Biochemist: The target is a clan AA aspartic protease from an Acidimicrobiaceae bacterium.

Target sequence: MSTFTWPVRISSLDGKRSADVEATVDTGTFFSAMPAQVLRGLGIERVQSRRMRLADGQIVDVDLGSVWVTVDGETAPTLVVFGEDGAPILLGAYALEGLRLLVDPEGERLIPNEEIPLY

Starting antibody Fv, with heavy (HC) and light (LC) chains each numbered sequentially: VH: EVQLVQSGAEVKKPGASVKVSCKASGYTFTGYNMHWVRQAPGQGLEWIGGIALGDGEPKYRQKFQGRVTMTADTSTSTVYMELSSLRSEDTAVYYCARLDPTVKGGELQLLIDVWGQGTLVTVSS VL: DVQVTQSPSSLSASVGDRVTITCRSSQSVNYGDNYNVLSWYLHKPGKAPQLLIYEVSNRASGVPDRFSGSGSGTDFTLTISSLQPEDFATYYCMQHDFDTATFGQGTKVEIK

A model of the two together, with the target as the first chain:
Amino acid sequence: MSTFTWPVRISSLDGKRSADVEATVDTGTFFSAMPAQVLRGLGIERVQSRRMRLADGQIVDVDLGSVWVTVDGETAPTLVVFGEDGAPILLGAYALEGLRLLVDPEGERLIPNEEIPLY
Amino acid sequence: EVQLVQSGAEVKKPGASVKVSCKASGYTFTGYNMHWVRQAPGQGLEWIGGIALGDGEPKYRQKFQGRVTMTADTSTSTVYMELSSLRSEDTAVYYCARLDPTVKGGELQLLIDVWGQGTLVTVSS
Amino acid sequence: DVQVTQSPSSLSASVGDRVTITCRSSQSVNYGDNYNVLSWYLHKPGKAPQLLIYEVSNRASGVPDRFSGSGSGTDFTLTISSLQPEDFATYYCMQHDFDTATFGQGTKVEIK
Repeated sequence: MSTFTWPVRISSLDGKRSADVEATVDTGTFFSAMPAQVLRGLGIERVQSRRMRLADGQIVDVDLGSVWVTVDGETAPTLVVFGEDGAPILLGAYALEGLRLLVDPEGERLIPNEEIPLY
Repeated sequence: EVQLVQSGAEVKKPGASVKVSCKASGYTFTGYNMHWVRQAPGQGLEWIGGIALGDGEPKYRQKFQGRVTMTADTSTSTVYMELSSLRSEDTAVYYCARLDPTVKGGELQLLIDVWGQGTLVTVSS
Repeated sequence: DVQVTQSPSSLSASVGDRVTITCRSSQSVNYGDNYNVLSWYLHKPGKAPQLLIYEVSNRASGVPDRFSGSGSGTDFTLTISSLQPEDFATYYCMQHDFDTATFGQGTKVEIK
């Protein structure tokens, strides 16, 4: 499976700060993630801590912040992991669902999901 | 191409007001902050204020608080700066400039690299 | 209020000289909380200011490599390694964040 990047705007909830990034689309990851330095520079505050299990069985605490995420003119709120310095910028499944986007099964691109369930 | 195009030169009398416009093109107008800077003859560059286009809230240098108003019209991608109670020392070239936040190598970087062409405002009796 | 002071206020130099301009700020440059940065500009009469150095040490696009920036905390330096005839101008440091900016008073560089 190829991974691909997509243009994404990340904004503080008050709308005062934003940055355009190239995010790696990763449907295997629930929360989006980016380096903590980027989130702090945008003024994003940590709003919760979550205990997560890594692939090797190790349990770590991660911090989450709330952002607006904008892709192709569509904006949704989402939670983002405060990642390590130099960590990749990931667009995760939670953000994609909120944006009403899915990965095109035919290629390396995002397409609208026009059939969102009501439940 | 990113461009900032300002309104033309103005001549005003002391006590009047001036409103300078800055029309943006070549990028998504919302989400970028706009700053205003001036230079009077024989003087240095002086920051006047800025406006956050995400919420439209301006911040002003204290020297100008009470005399300056910055507004934006998202429908025309235009920012305005109005300076009231003009004095002869307000004679200057006024510039708008865009703040451009970018991420390179996993680091946030801030630039103010795109400037309007400048608007000469002359205050004379 | 952030205050930014440049030194010297003016200088005269010959083509080929190394020129150093310093900038001191009342507020530390901070890449964490209260994110803010220091930049250097060139300004010639009749033209908009031109960005030379952003975030202390990064050359802007198209800026010759004779220009360099350095420093940390509150003390910063712009260096022109070999002055050229087109480098006569007024140079400004500026400390800014998303919302606000403060310019130094400027350094006029005159070519002998």

Structural biologist: Every structure and every effect on binding discussed here comes from computation, not from experiment.

Biochemist: The first design is HC D55N, in CDR-H2, where Asp55 lies against target Lys16 and forms a salt bridge with it. Is this variant a weaker or stronger partner?

Structural biologist: Stronger, the prediction says, so it becomes the best design so far. HC Asn55 hydrogen-bonds to the backbone of target Asp14 and rests on Gly15, while LC Phe98 gains contact with target Leu42. An amide can donate a hydrogen bond where a carboxylate cannot, which may suit this target loop.

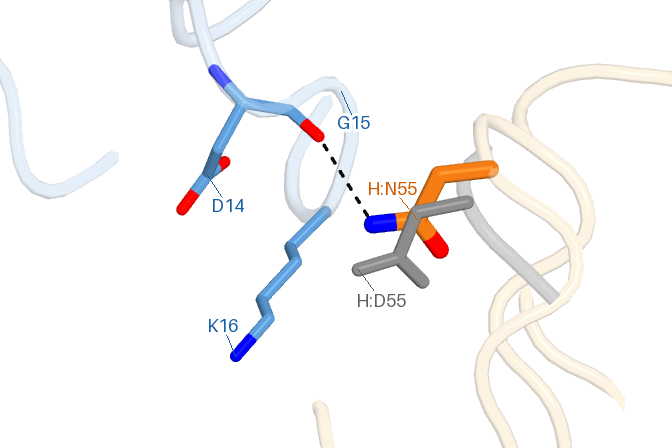
HC D55N beside target Asp14, Gly15 and Lys16, with the old side chain gray, the new one orange and target residues blue. The close-ups each come from a single predicted structure, whose polar contacts are dashed; some don't hold up in repeat predictions, and the text doesn't count them.

Biochemist: Next come HC Y32H, P101S and T102I. Tyr32, in CDR-H1, hydrogen-bonds to target Asp20. In CDR-H3, Pro101 sits against target Ser18 and Ala19, and Thr102 has no lasting contact. Is the combination beneficial, detrimental or neutral?

Structural biologist: Beneficial, as modelled, and all three are carried forward. HC His32 hydrogen-bonds to target Arg9. HC Ser101 bonds to the backbone of target Ser18, touches Ala19 and pairs backbone to backbone with Asp20, which HC Ile102 only grazes. HC Gly31 gains a backbone hydrogen bond to target Ser18, though HC Asp100 now sits near the similarly charged target Asp20. Replacing proline frees a backbone NH, plausibly helping the loop pair with this strand, but no single substitution can take the credit.

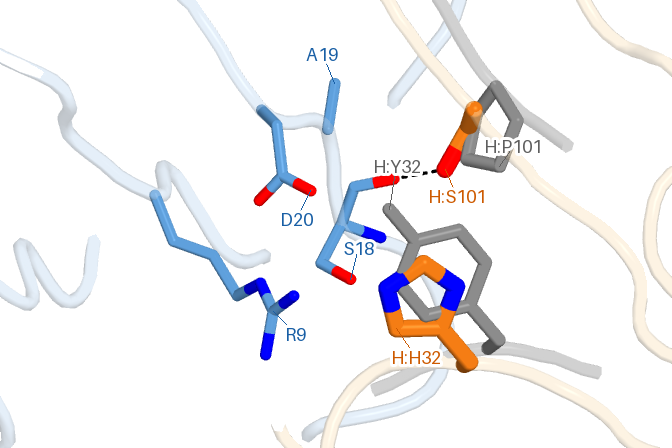
HC P101S and Y32H with target Arg9, Ser18, Ala19 and Asp20.

Biochemist: HC Gly54 brushes target Gly15, HC Asp100 lies near target Asp20, and LC Tyr35, in CDR-L1, rests on target Gly41. Is the binder improved by HC G54K and D100N with LC Y35R?

Structural biologist: It appears not; predicted binding worsens greatly, and the set is dropped. HC Lys54 reaches target Ser11, Gly15 and Trp68, and HC Asn100 removes the like-charge pairing. However, LC Arg35 has no stable contact, and HC Gly31 loses its bond to target Ser18. Those losses may outweigh the gains.

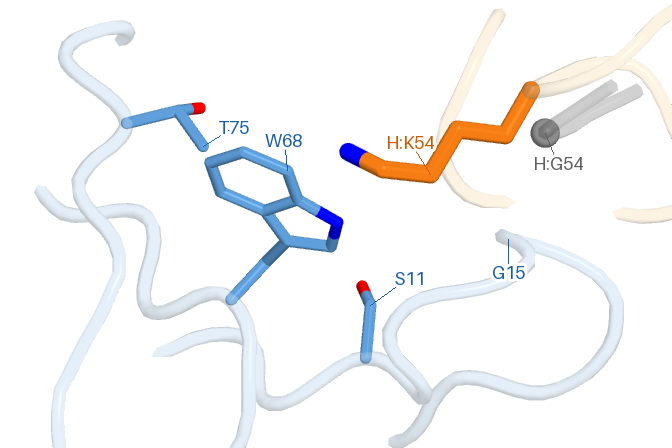
HC G54K with target Ser11, Gly15, Trp68 and Thr75.

Biochemist: LC Asp33, in CDR-L1, only skims target Arg17 and Arg40. Is LC D33Q expected to keep, gain or lose binding?

Structural biologist: Likely to keep it, by the prediction, so the best design so far stands. LC Gln33 makes a backbone hydrogen bond to target Arg17, and HC His32 gains a bond to target Asp20, yet these bring no clear advantage.

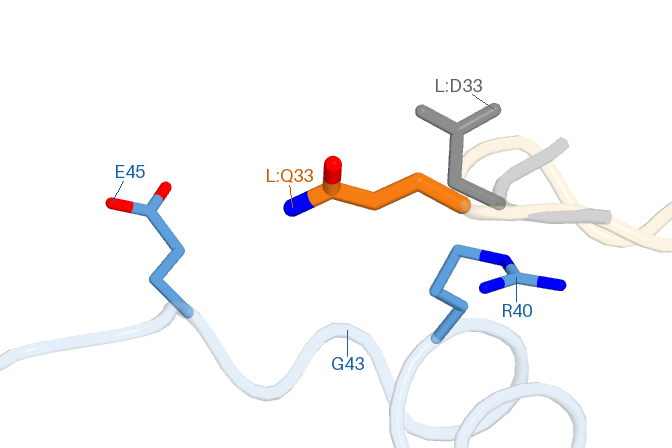
LC D33Q with target Arg40, Gly43 and Glu45.

Biochemist: Would you expect LC D33Y, replacing that same lightly engaged aspartate, to help?

Structural biologist: No, modelled engagement seems unaffected, and the aspartate stays. LC Tyr33 makes the backbone bond to target Arg17, lies against Arg40 and Gly43, and hydrogen-bonds to Arg46. With such different side chains faring alike, this position probably contributes little.

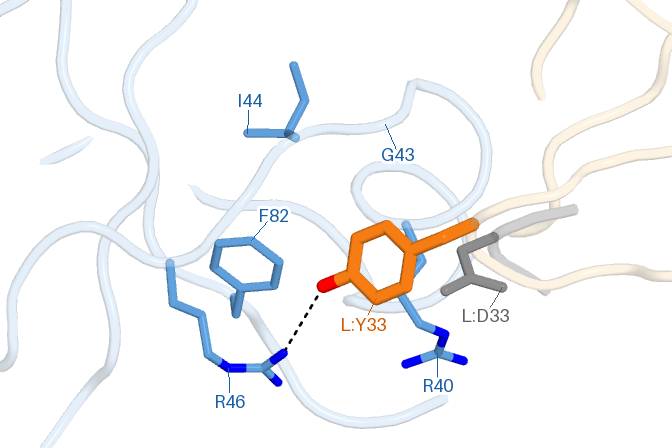
LC D33Y with target Arg40, Gly43, Ile44, Arg46 and Phe82.

Biochemist: HC Leu111, in CDR-H3, has no persistent target contact. What is your best estimate: does HC L111K strengthen, weaken or preserve binding?

Structural biologist: It strengthens it, by this computed estimate, and joins the best design so far. HC Lys111 makes no stable contact either. Elsewhere, HC His32 gains a hydrogen bond to target Asp20, and HC Asn55 settles against target Gly15 again. The effect may be indirect, since the lysine's own contacts don't explain it.

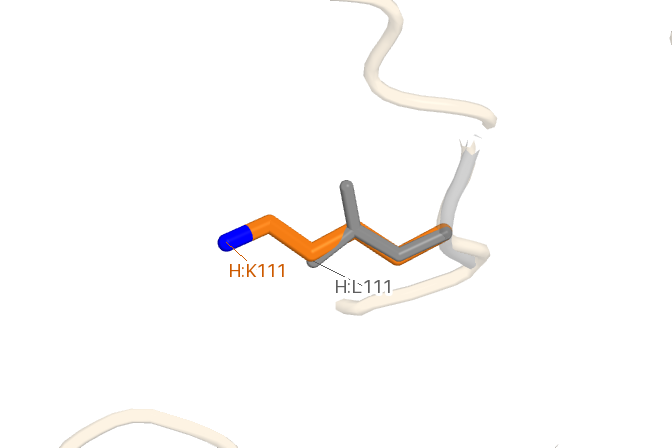
HC L111K, with no target residue near enough to be drawn.

Biochemist: LC Tyr31, in CDR-L1, grazes target Gln37. Does LC Y31Q make a weaker or stronger partner?

Structural biologist: Apparently neither, in the prediction, so it is not adopted. LC Gln31 has no lasting contact, which suggests the tyrosine's light touch is dispensable.

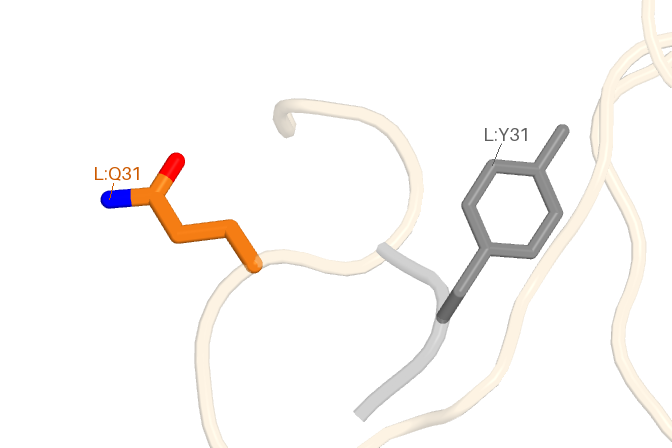
LC Y31Q, with the old binder laid onto the new pose and no target residue near enough to be drawn.

Biochemist: HC Thr30 makes a backbone hydrogen bond to target Arg9, while LC Tyr31 skims target Gln37 and LC Tyr35 covers target Gly41. Choose a label for HC T30I with LC Y31R and Y35V: beneficial, detrimental or neutral.

Structural biologist: Neutral, as computed, and none is retained. HC Ile30 keeps the backbone bond, LC Arg31 finds no steady partner, and LC Val35 hardly reaches target Gly41. Meanwhile, HC Gly106 gains a backbone bond to target Gln37, HC Leu108 meets target Leu42, and LC Asp33 forms a salt bridge with target Arg40. These may offset the loss of the ring over Gly41.

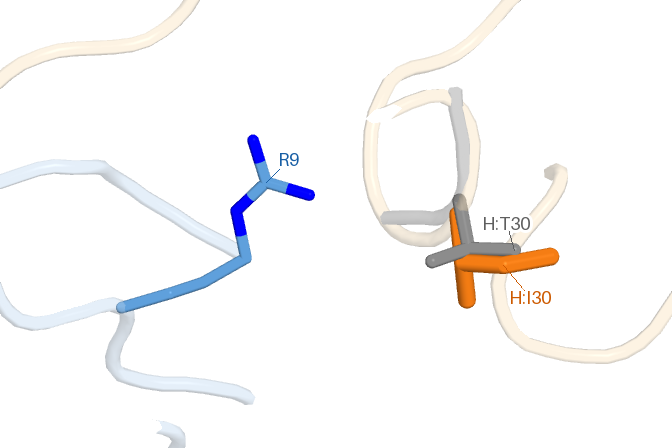
HC T30I with target Arg9.

Biochemist: HC Ser101 engages target Ser18 through Asp20, HC Glu107 brushes target Val38, and LC Phe98, in CDR-L3, lies against target Arg17 and Leu42. Do HC S101N and E107M with LC F98M improve the binder?

Structural biologist: It appears not; modelled binding is far worse, so they are discarded. HC Asn101 keeps only the bond to target Ser18, and LC Met98 touches only target Arg17. Target Asp20 also loses its bonds to HC His32 and the HC Val103 backbone. HC Met107 reaches target Gln37 and Asp85, and CDR-H2 gathers around target Lys16, but that probably cannot make up for the disrupted strand pairing.

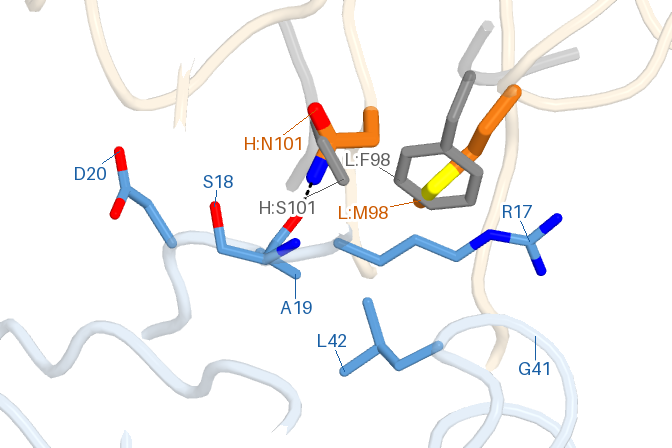
LC F98M and HC S101N with target Arg17 through Asp20, Gly41 and Leu42.

Biochemist: HC S101D changes only that serine on the target strand. Should this variant keep, gain or lose binding?

Structural biologist: It is predicted to lose a great deal, so serine stays. HC Asp101 retains the backbone pairing and forms a salt bridge with target Arg9, but places its charge near target Asp20. Despite some new contacts elsewhere, HC Thr28 and Thr30 let go of target Arg9, and HC His32 loses target Asp20. Repulsion and a disturbed CDR-H1 are plausible causes.

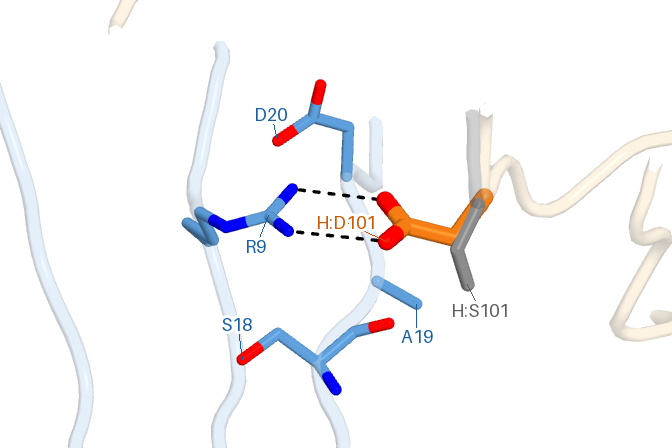
HC S101D with target Arg9, Ser18, Ala19 and Asp20.

Biochemist: HC Gly54 grazes target Gly15, HC Asn55 holds target Asp14 and Gly15, and LC Tyr35 rests on target Gly41. Would you expect HC G54H and N55T with LC Y35K to help engagement?

Structural biologist: No, they are expected to hinder it, and the best design so far stands. HC His54 and Thr55 both touch target Gly15, and HC Leu108 gains target Leu42. But the bond to the target Asp14 backbone disappears, and LC Lys35 scarcely meets target Gly41. Either loss could contribute.

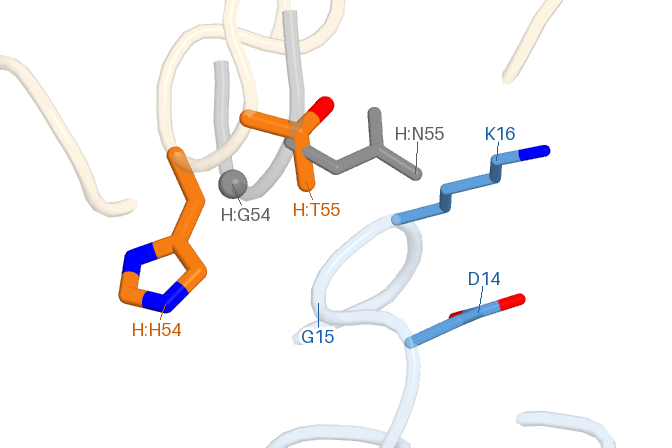
HC N55T and G54H with target Asp14, Gly15 and Lys16.

Biochemist: Returning to HC Ser101, against target Ser18 through Asp20, do you estimate that S101R strengthens, weakens or preserves binding?

Structural biologist: It weakens it sharply, by this prediction, and is not kept. No reliable pose emerges, so I can't describe contacts. Arginine may simply be too large to sit so near the strand.

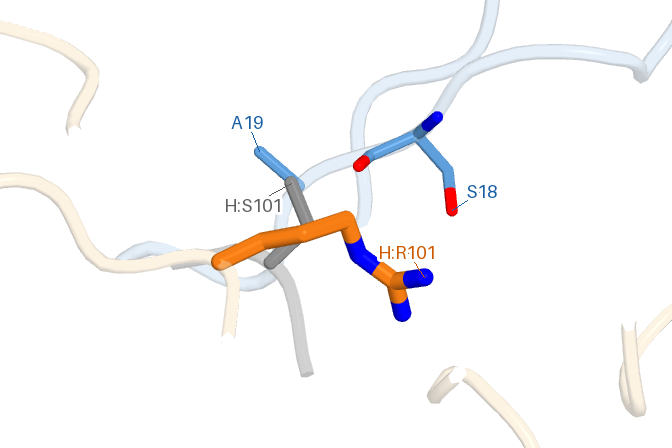
HC S101R with target Ser18 and Ala19.

Biochemist: HC Thr28 leans on target Arg9, HC Gly31 has a backbone bond to target Ser18, and LC Tyr31 brushes target Gln37. Do HC T28W and G31L with LC Y31T make a weaker or stronger partner?

Structural biologist: Weaker, as modelled, so they are set aside. HC Trp28 lies on target Gly73 instead, and LC Thr31 has no stable contact. HC Leu31 presses on target Arg9 and makes backbone bonds to it and Ser18, but HC Thr30 and His32 lose their hydrogen bonds to the target. The added bulk may displace CDR-H1.

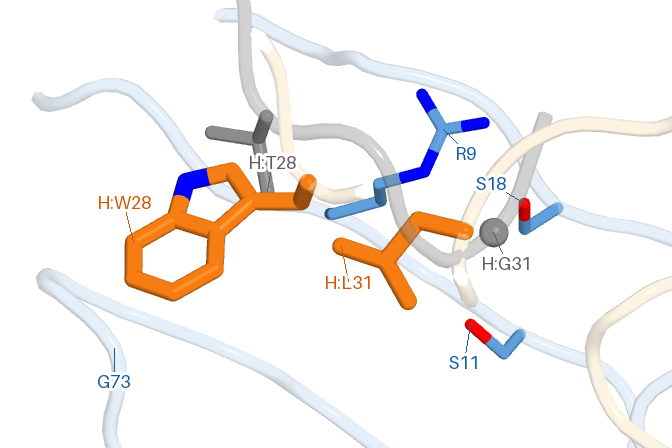
HC G31L and T28W with target Arg9, Ser11, Ser18 and Gly73.

Biochemist: HC S101A removes the hydroxyl from the serine that engages target Ser18, Ala19 and Asp20. Beneficial, detrimental or neutral?

Structural biologist: Neutral, by the computation, and serine remains. HC Ala101 loses the bond to target Ser18 but still touches Ala19 and pairs with the Asp20 backbone. Small size and an available backbone seem to matter more than the hydroxyl.

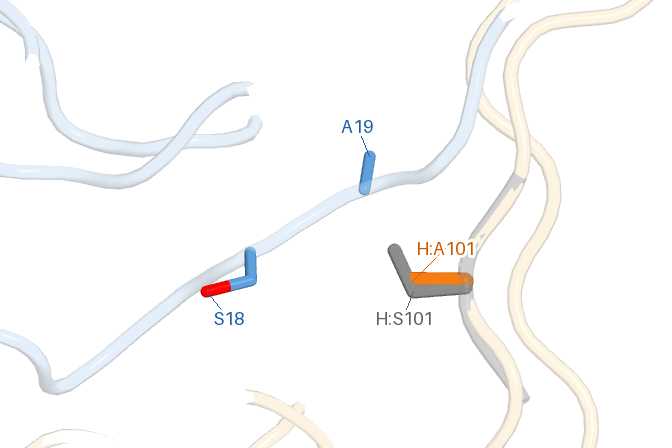
HC S101A with target Ser18 and Ala19.

Biochemist: Which design is best overall?

Structural biologist: The one carrying HC Y32H, D55N, P101S, T102I and L111K, which is predicted to bind far better than the start.

Its sequence: VH: EVQLVQSGAEVKKPGASVKVSCKASGYTFTGHNMHWVRQAPGQGLEWIGGIALGNGEPKYRQKFQGRVTMTADTSTSTVYMELSSLRSEDTAVYYCARLDSIVKGGELQLKIDVWGQGTLVTVSS VL: DVQVTQSPSSLSASVGDRVTITCRSSQSVNYGDNYNVLSWYLHKPGKAPQLLIYEVSNRASGVPDRFSGSGSGTDFTLTISSLQPEDFATYYCMQHDFDTATFGQGTKVEIK

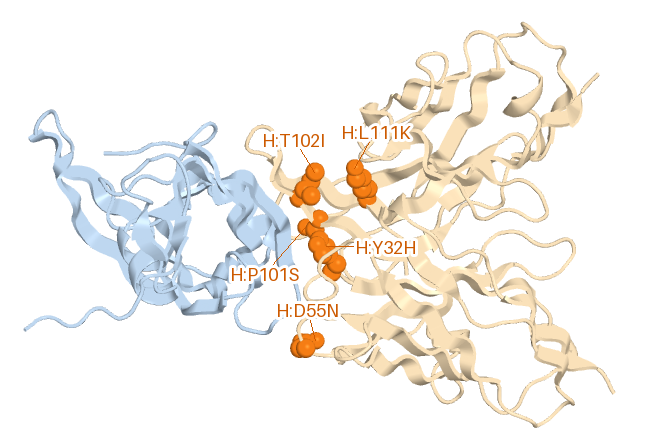
The whole final complex, with the target pale blue, the binder pale orange and side chains that differ from the start as orange spheres.

Biochemist: What does this target want from a binder?

Structural biologist: The predictions favor backbone pairing of HC residues 101 and 103 with target Asp20, with serine or alanine at 101 and the hydrophobic Val103 against target Val21 and Val38. They favor a compact CDR-H1, with HC His32 bonding to target Arg9 and Asp20, asparagine at HC 55 for the target Asp14 backbone, and lysine at HC 111, perhaps indirectly. HC Glu57 pairs with target Lys16, while HC Leu108, LC Tyr35 and LC Phe98 supply nonpolar surface for the target helix at Gly41 and Leu42, though none of these is tested alone. LC 31 and 33 look tolerant.

The predictions argue against acidic or large residues at HC 101. Less certainly, because those substitutions come in groups, they also disfavor bulk at HC 28, 31 and 54, and positive charge at LC 35.